# Tuning a minibinder against a YlxR domain

The starting design is an 87-residue helical minibinder that lays helices 4 and 5 against a YlxR domain-containing protein from Selenomonadaceae. All structures and binding outcomes here are computed, not measured.

Target: MPAERPERLCVGCREKHPKAELLRIVRSPAGEISVDATGKSPGRGAYLCPRAECLRAARRHNGLAWSFKGRVAPAVYDALAEALRARAED

Starting design: SKKKSLRKLRRVFRENYGEEMVEYFDSPEFQRKIREIVKEDKTAWAAADAFEDLASILQNRLKVKENMRTETELYDLFEDYWKAVNQ

Predicted complex (target, then binder):
Amino acid sequence: MPAERPERLCVGCREKHPKAELLRIVRSPAGEISVDATGKSPGRGAYLCPRAECLRAARRHNGLAWSFKGRVAPAVYDALAEALRARAED
Amino acid sequence: SKKKSLRKLRRVFRENYGEEMVEYFDSPEFQRKIREIVKEDKTAWAAADAFEDLASILQNRLKVKENMRTETELYDLFEDYWKAVNQ
Repeated sequence: MPAERPERLCVGCREKHPKAELLRIVRSPAGEISVDATGKSPGRGAYLCPRAECLRAARRHNGLAWSFKGRVAPAVYDALAEALRARAED
Repeated sequence: SKKKSLRKLRRVFRENYGEEMVEYFDSPEFQRKIREIVKEDKTAWAAADAFEDLASILQNRLKVKENMRTETELYDLFEDYWKAVNQ
């Protein structure tokens, strides 16, 4: 059997997806929240489908704030929108 | 002691995931994976990420429904366990 693929909850659609298919947002040990392009940045992760509808849902329902149990600056959502655009051009 | 720390993790695991996950928690396979994570990972956050991977795989294998509270607590749960074992 091939290795089982770990999954994470998308904070937009609230469904589980393979972690490799999701955008990672990381809260560093120092508390800084940023989009994690490497997937390996230290800290607690939150995950989002690379789809505009999931970003809109997460922003509308404060999905990142819920996941990190704290306020999330609008700039983080702007960086996610940029990451979605870059990923769609791939 | 490690036994006390493991019983605490098991109890917290039951409270967050229910009895079906606890039965797998007690299995030799799960216990081996937990020991590997604790032995191999040098930081709490790397260990917590590995635990989340393991837990997600087991939840799918066991078809256990997860609530939103459980999802947000996985990282914290294992981070606390790792610190208890390594102090």

Helix 4 presents an acidic face: D49 and D53 form salt bridges with target R8 and K19, and E52 also pairs with R8. Binder W45 covers target P42 and G43, S56 hydrogen-bonds to the backbone of target E7, and R61 pairs with target E4. The connecting loop offers E66 to target K16. On helix 5, M68 nestles among target L9, R14 and W66, while T72, Y75 and D76 gather around target R44.

## 1. D53K+E71R

With D53K+E71R, predicted affinity decreases sharply from the starting design, our incumbent. Binder D53 pairs with target R8 and K19, and E71 hydrogen-bonds to the backbone of target L9. The mutant has no reliable placement, probably because both swaps bring positive charge to a basic surface.

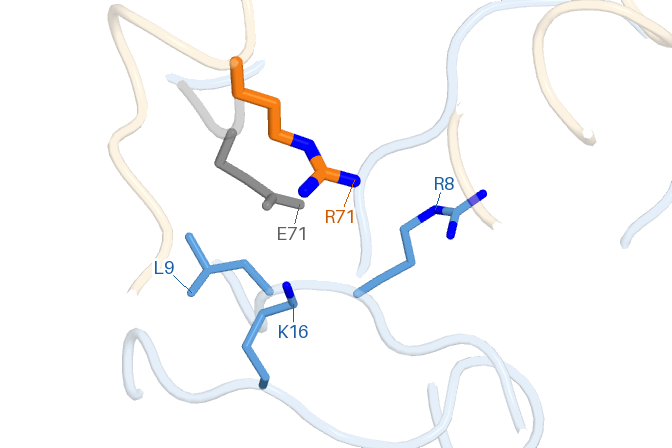
Binder E71R overlaid on the incumbent's pose, with the old side chain gray, the new one orange, and target R8, L9 and K16 blue. Throughout, dashed lines are the polar contacts of just the one model drawn; the text follows the consensus of the predictions, so the two can differ.

## 2. S56Q+M68V

Computed binding goes far down for S56Q+M68V. Glutamine may be too long for serine's spot against target E7, and valine too short to span target L9, R14 and W66. With the docking uncertain, either could be responsible.

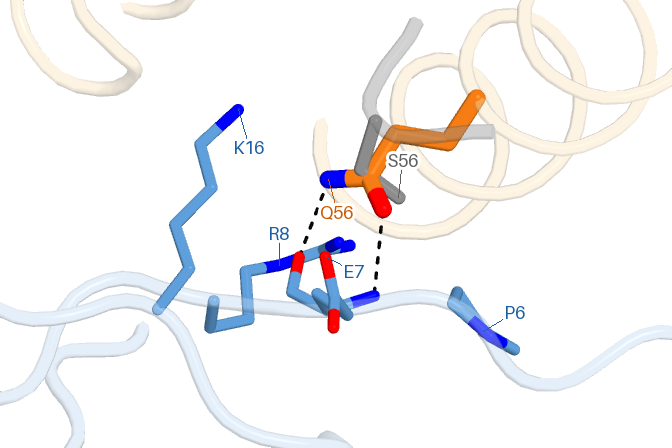
Binder S56Q beside target P6, E7, R8 and K16.

## 3. S56N+E73D

S56N+E73D greatly reduces predicted binding. Binder E73 only grazes target R44 and K69, so suspicion falls on disturbing serine's hydrogen bond to target E7, though no dependable complex emerges to confirm it.

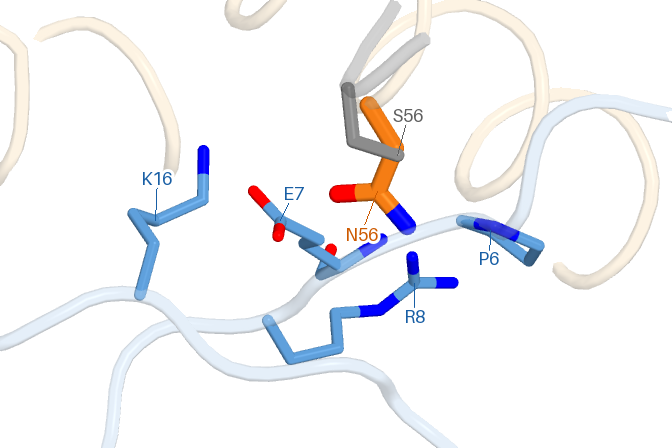
Binder S56N overlaid near target P6, E7 and R8.

## 4. S56R+M68I

Predicted affinity decreases steeply with S56R+M68I, and the binder's position becomes doubtful. Arginine could crowd target E7, while branched isoleucine may not follow methionine's path among target L9, R14 and W66.

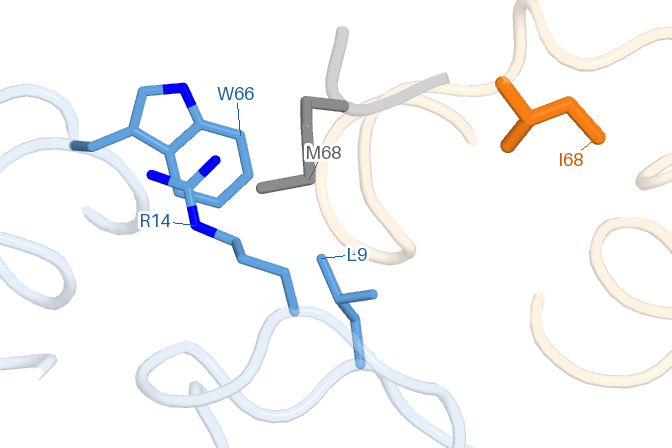
Binder M68I superimposed by target L9, R14 and W66.

## 5. D49Y

D49Y alone sends computed binding far down. The aspartate on helix 4 bridges target R8 and K19. A bulky, neutral ring cannot supply that charge pairing, which plausibly explains why the mutant finds no convincing fit.

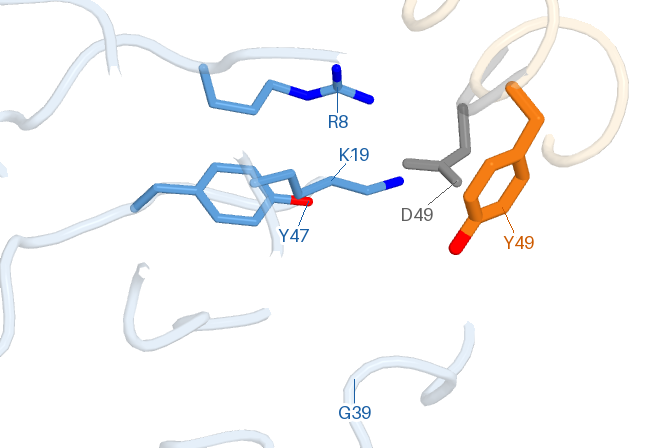
Binder D49Y overlaid near target R8, K19 and Y47.

## 6. E52R+D53E

Predicted binding is much reduced by E52R+D53E. Both original acids pair with target R8, and the mutant's contacts cannot be trusted. Arginine likely repels R8, while the longer glutamate may misplace its charge.

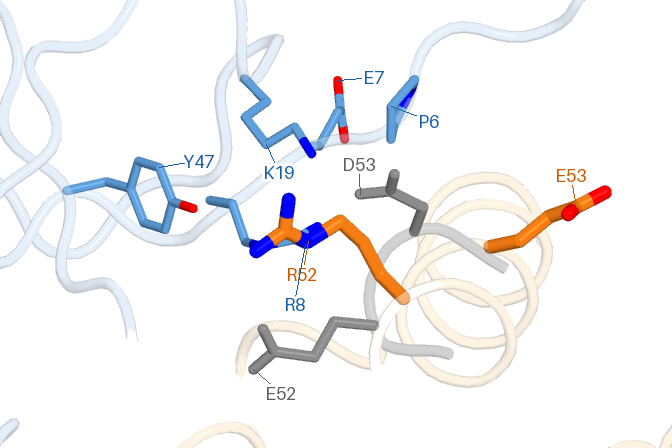
Binder E52R+D53E superimposed beside target P6, R8 and K19.

## 7. W45K

W45K brings a large decrease in predicted affinity. Tryptophan lies over target P42 and G43, a loop well suited to a flat ring. Lysine lacks that broad face, presumably why no clear binding mode remains.

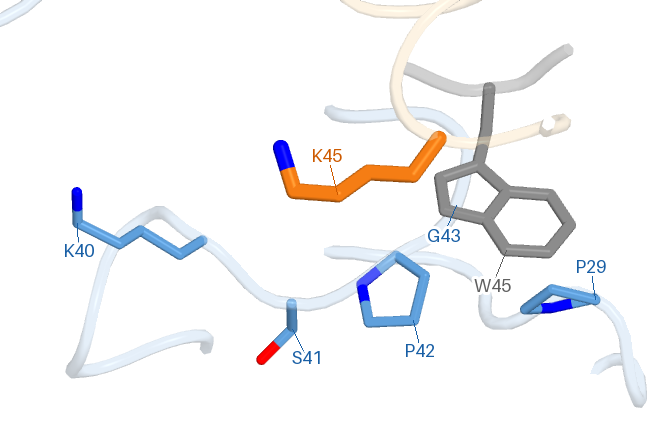
Binder W45K by target S41, P42 and G43.

## 8. S56A+M68I

For S56A+M68I, computed binding goes down heavily and the docking is unreliable. Alanine is unlikely to crowd target E7 but has no hydroxyl for its backbone. Isoleucine's fit against target L9 and W66 is an equally possible cause.

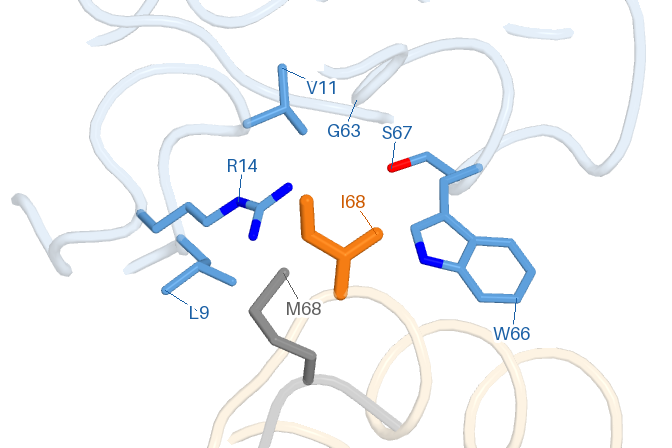
Binder M68I among target L9, V11, R14 and W66.

## 9. D76Q

Predicted affinity decreases greatly with D76Q. On helix 5, the aspartate forms salt bridges with target R44 and K69. Polar but neutral glutamine yields no settled complex, suggesting that the charge matters.

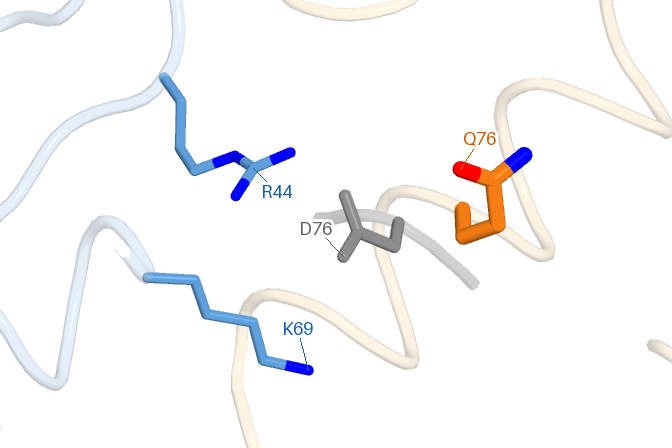
Binder D76Q with target R44 and K69.

## 10. Y75N

Y75N leaves predicted binding severely reduced. The tyrosine rests against target R44, as aromatic rings often do with arginine. Asparagine probably offers too little surface, and the binder can no longer be placed with confidence.

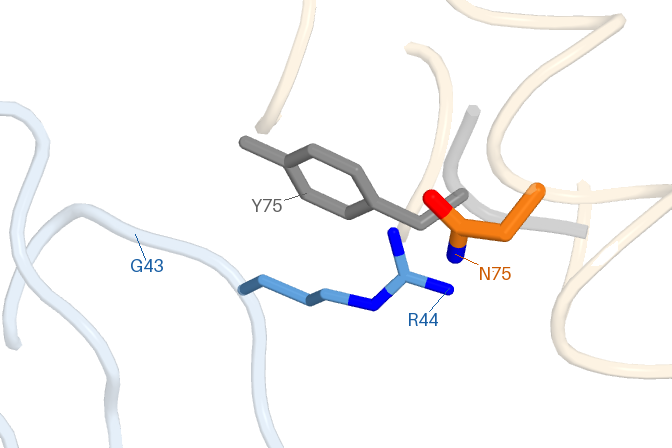
Binder Y75N near target G43 and R44.

## 11. I57Q+Y75D

Computed binding goes down a long way with I57Q+Y75D. Binder I57 leans on target E4 and P6, and Y75 on target R44. No credible arrangement replaces these contacts, and losing the ring may be enough to explain that.

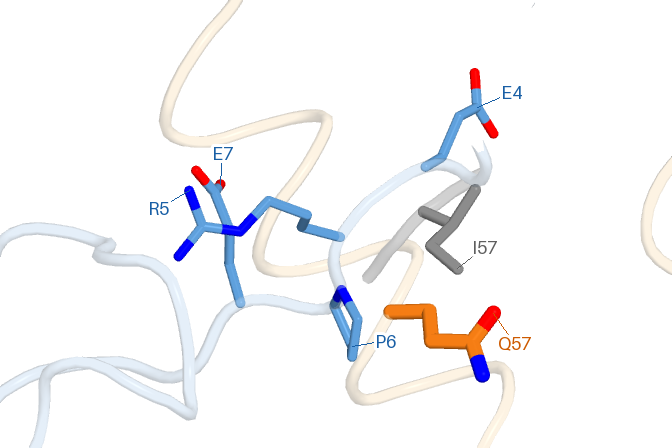
Binder I57Q overlaid near target E4, R5 and P6.

## 12. N67I

N67I improves predicted binding and becomes the incumbent. Neither side chain at this loop position steadily touches the target. Elsewhere, binder R69 meets target L9, while M68 leaves target L9 and R14, and E52 lies less closely against target R8. These shifts don't clearly explain the gain; an effect on loop shape is possible.

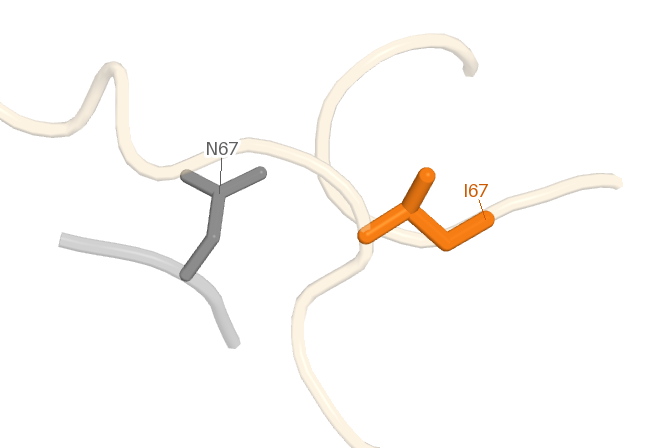
Binder N67I, with the old binder laid onto the new pose and no target residue close enough to draw.

## 13. E52Q+M68F

Against the new incumbent, E52Q+M68F sharply decreases predicted affinity. Binder E52 gives up the charge that pairs with target R8. Binder M68 has no steady target contact to lose here, so phenylalanine's bulk might be the trouble, but the mutant's placement is too uncertain to tell.

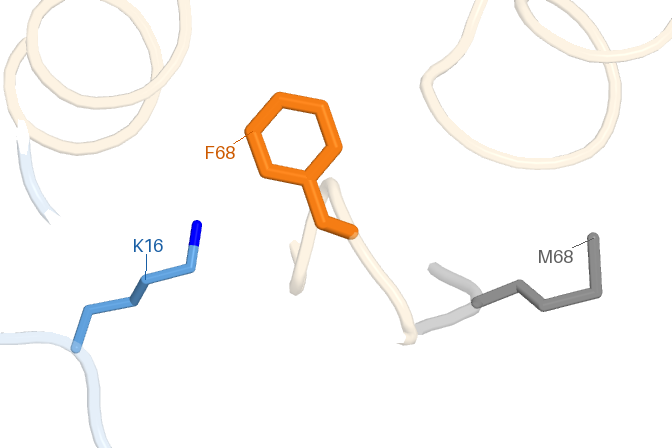
Binder M68F superimposed near target K16.

## 14. D49N+D76L

D49N+D76L drives computed binding far down, leaving no well-defined complex. The swaps remove the charges facing target R8 and K19 from helix 4 and target R44 from helix 5, likely loosening both helices at once.

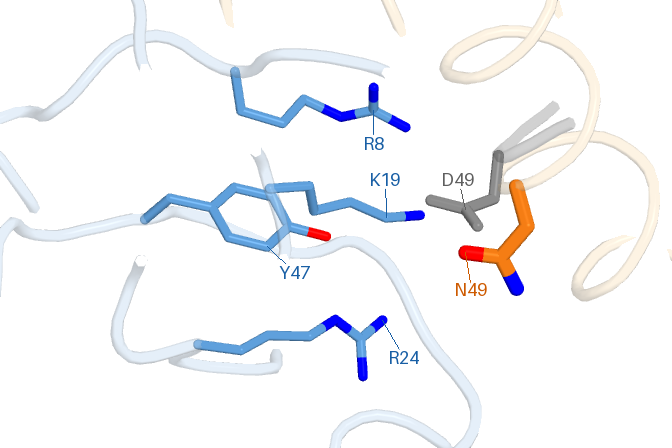
Binder D49N overlaid beside target R8, K19, R24 and Y47.

## 15. E52Q+E66M

Predicted affinity increases with E52Q+E66M, and both swaps are carried forward. Binder Q52 lies against target R8, with a hydrogen bond replacing the salt bridge. In the loop, M66 trades glutamate's salt bridge to target K16 for packing across target E7, R8, L9 and K16. That broader contact may outweigh the lost charges, though neither swap is tested alone.

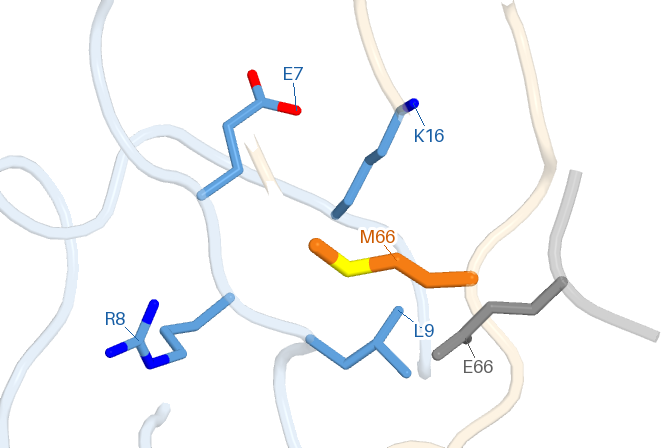
Binder E66M with target E7, R8, L9 and K16.

## 16. D49I

Predicted binding is drastically reduced by D49I, with no trustworthy docking. Isoleucine, like tyrosine and asparagine before it, cannot make aspartate's salt bridges to target R8 and K19, again pointing to a need for the acid.

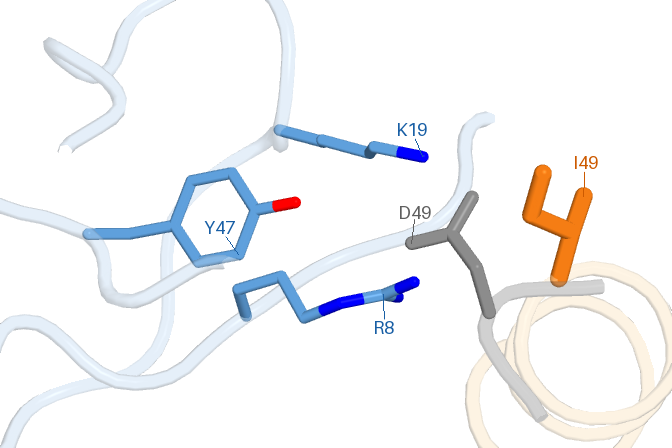
Binder D49I superimposed by target R8, K19 and Y47.

## 17. N16D+T72I

Computed binding goes up for N16D+T72I, which takes over as incumbent. Binder I72 keeps threonine's backbone hydrogen bond to target R44 and its contact with target W66, and now reaches target S67. Binder position 16, on helix 1, makes no steady target contact either way. Better nonpolar packing is plausible, but the added negative charge could also help.

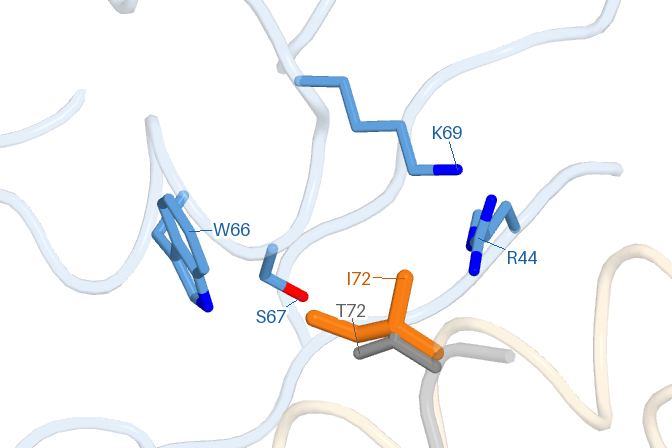
Binder T72I among target R44, W66, S67 and K69.

## 18. I67N+E71T

With I67N+E71T, predicted affinity decreases. Both positions only brush target L9, before and after. Yet binder M66 loses touch with target E7, and I72 loses its backbone hydrogen bond to target R44. The effect looks indirect and is consistent with undoing N67I, although E71T may contribute.

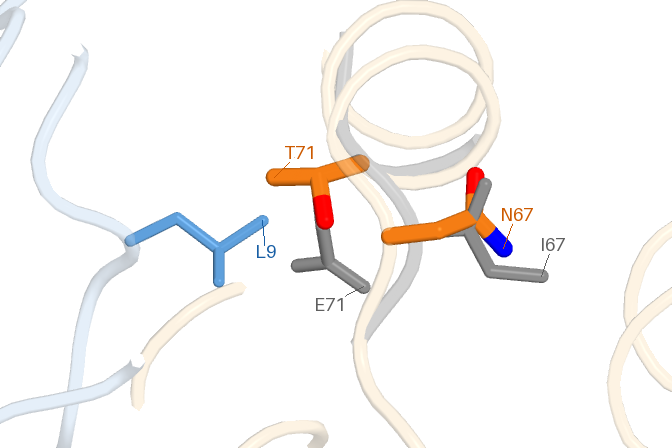
Binder I67N+E71T near target L9.

## 19. R61K

R61K greatly reduces predicted binding. The arginine on helix 4 lies along target E4 and forms a salt bridge with it, whereas lysine holds no steady contact. Since the charge is unchanged, arginine's reach and flat guanidinium group seem to matter.

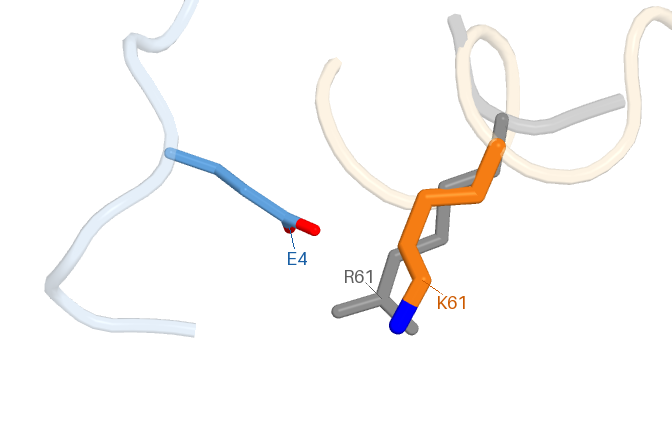
Binder R61K with target E4.

## What this target wants

The best design is mutant 17, carrying N16D+E52Q+E66M+N67I+T72I. Its predicted binding is far better than the starting design's, and its interface is confidently modelled.

Final design: SKKKSLRKLRRVFREDYGEEMVEYFDSPEFQRKIREIVKEDKTAWAAADAFQDLASILQNRLKVKMIMRTEIELYDLFEDYWKAVNQ

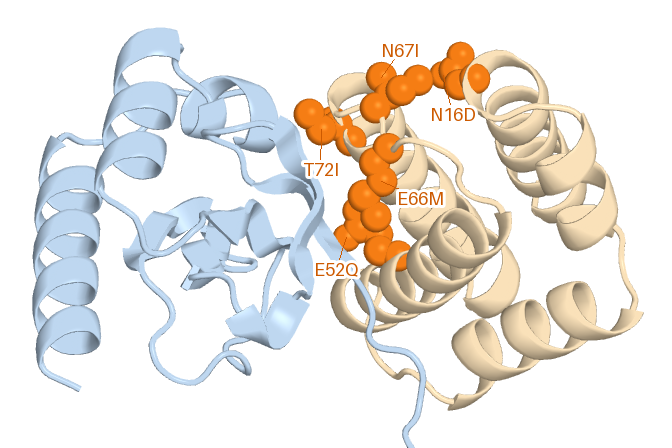
The whole final complex, with the target pale blue, the binder pale orange, and side chains that differ from the start as orange spheres.

The predictions favor well-placed acids against this basic surface: binder D49 and D53 for target R8 and K19, and D76 for target R44 and K69. They also favor aromatic rings at binder W45, over target P42 and G43, and Y75, against target R44, plus arginine at binder position 61 for target E4. Single swaps support all of these except D53.

Around the binder's loop and helix 5, they favor hydrophobic side chains: M66 across target E7 to L9, I72 against target W66 and S67, and I67, apparently acting indirectly. Binder S56 is best kept for its hydrogen bond to target E7, and flexible M68 for target L9, V11, R14 and W66, which it touches in the final complex. Within this group, only I67 is supported by a lone swap.

For predicted binding, avoid neutralizing or reversing the anchoring aspartates, trading the rings for polar side chains, or assuming that lysine can stand in for arginine.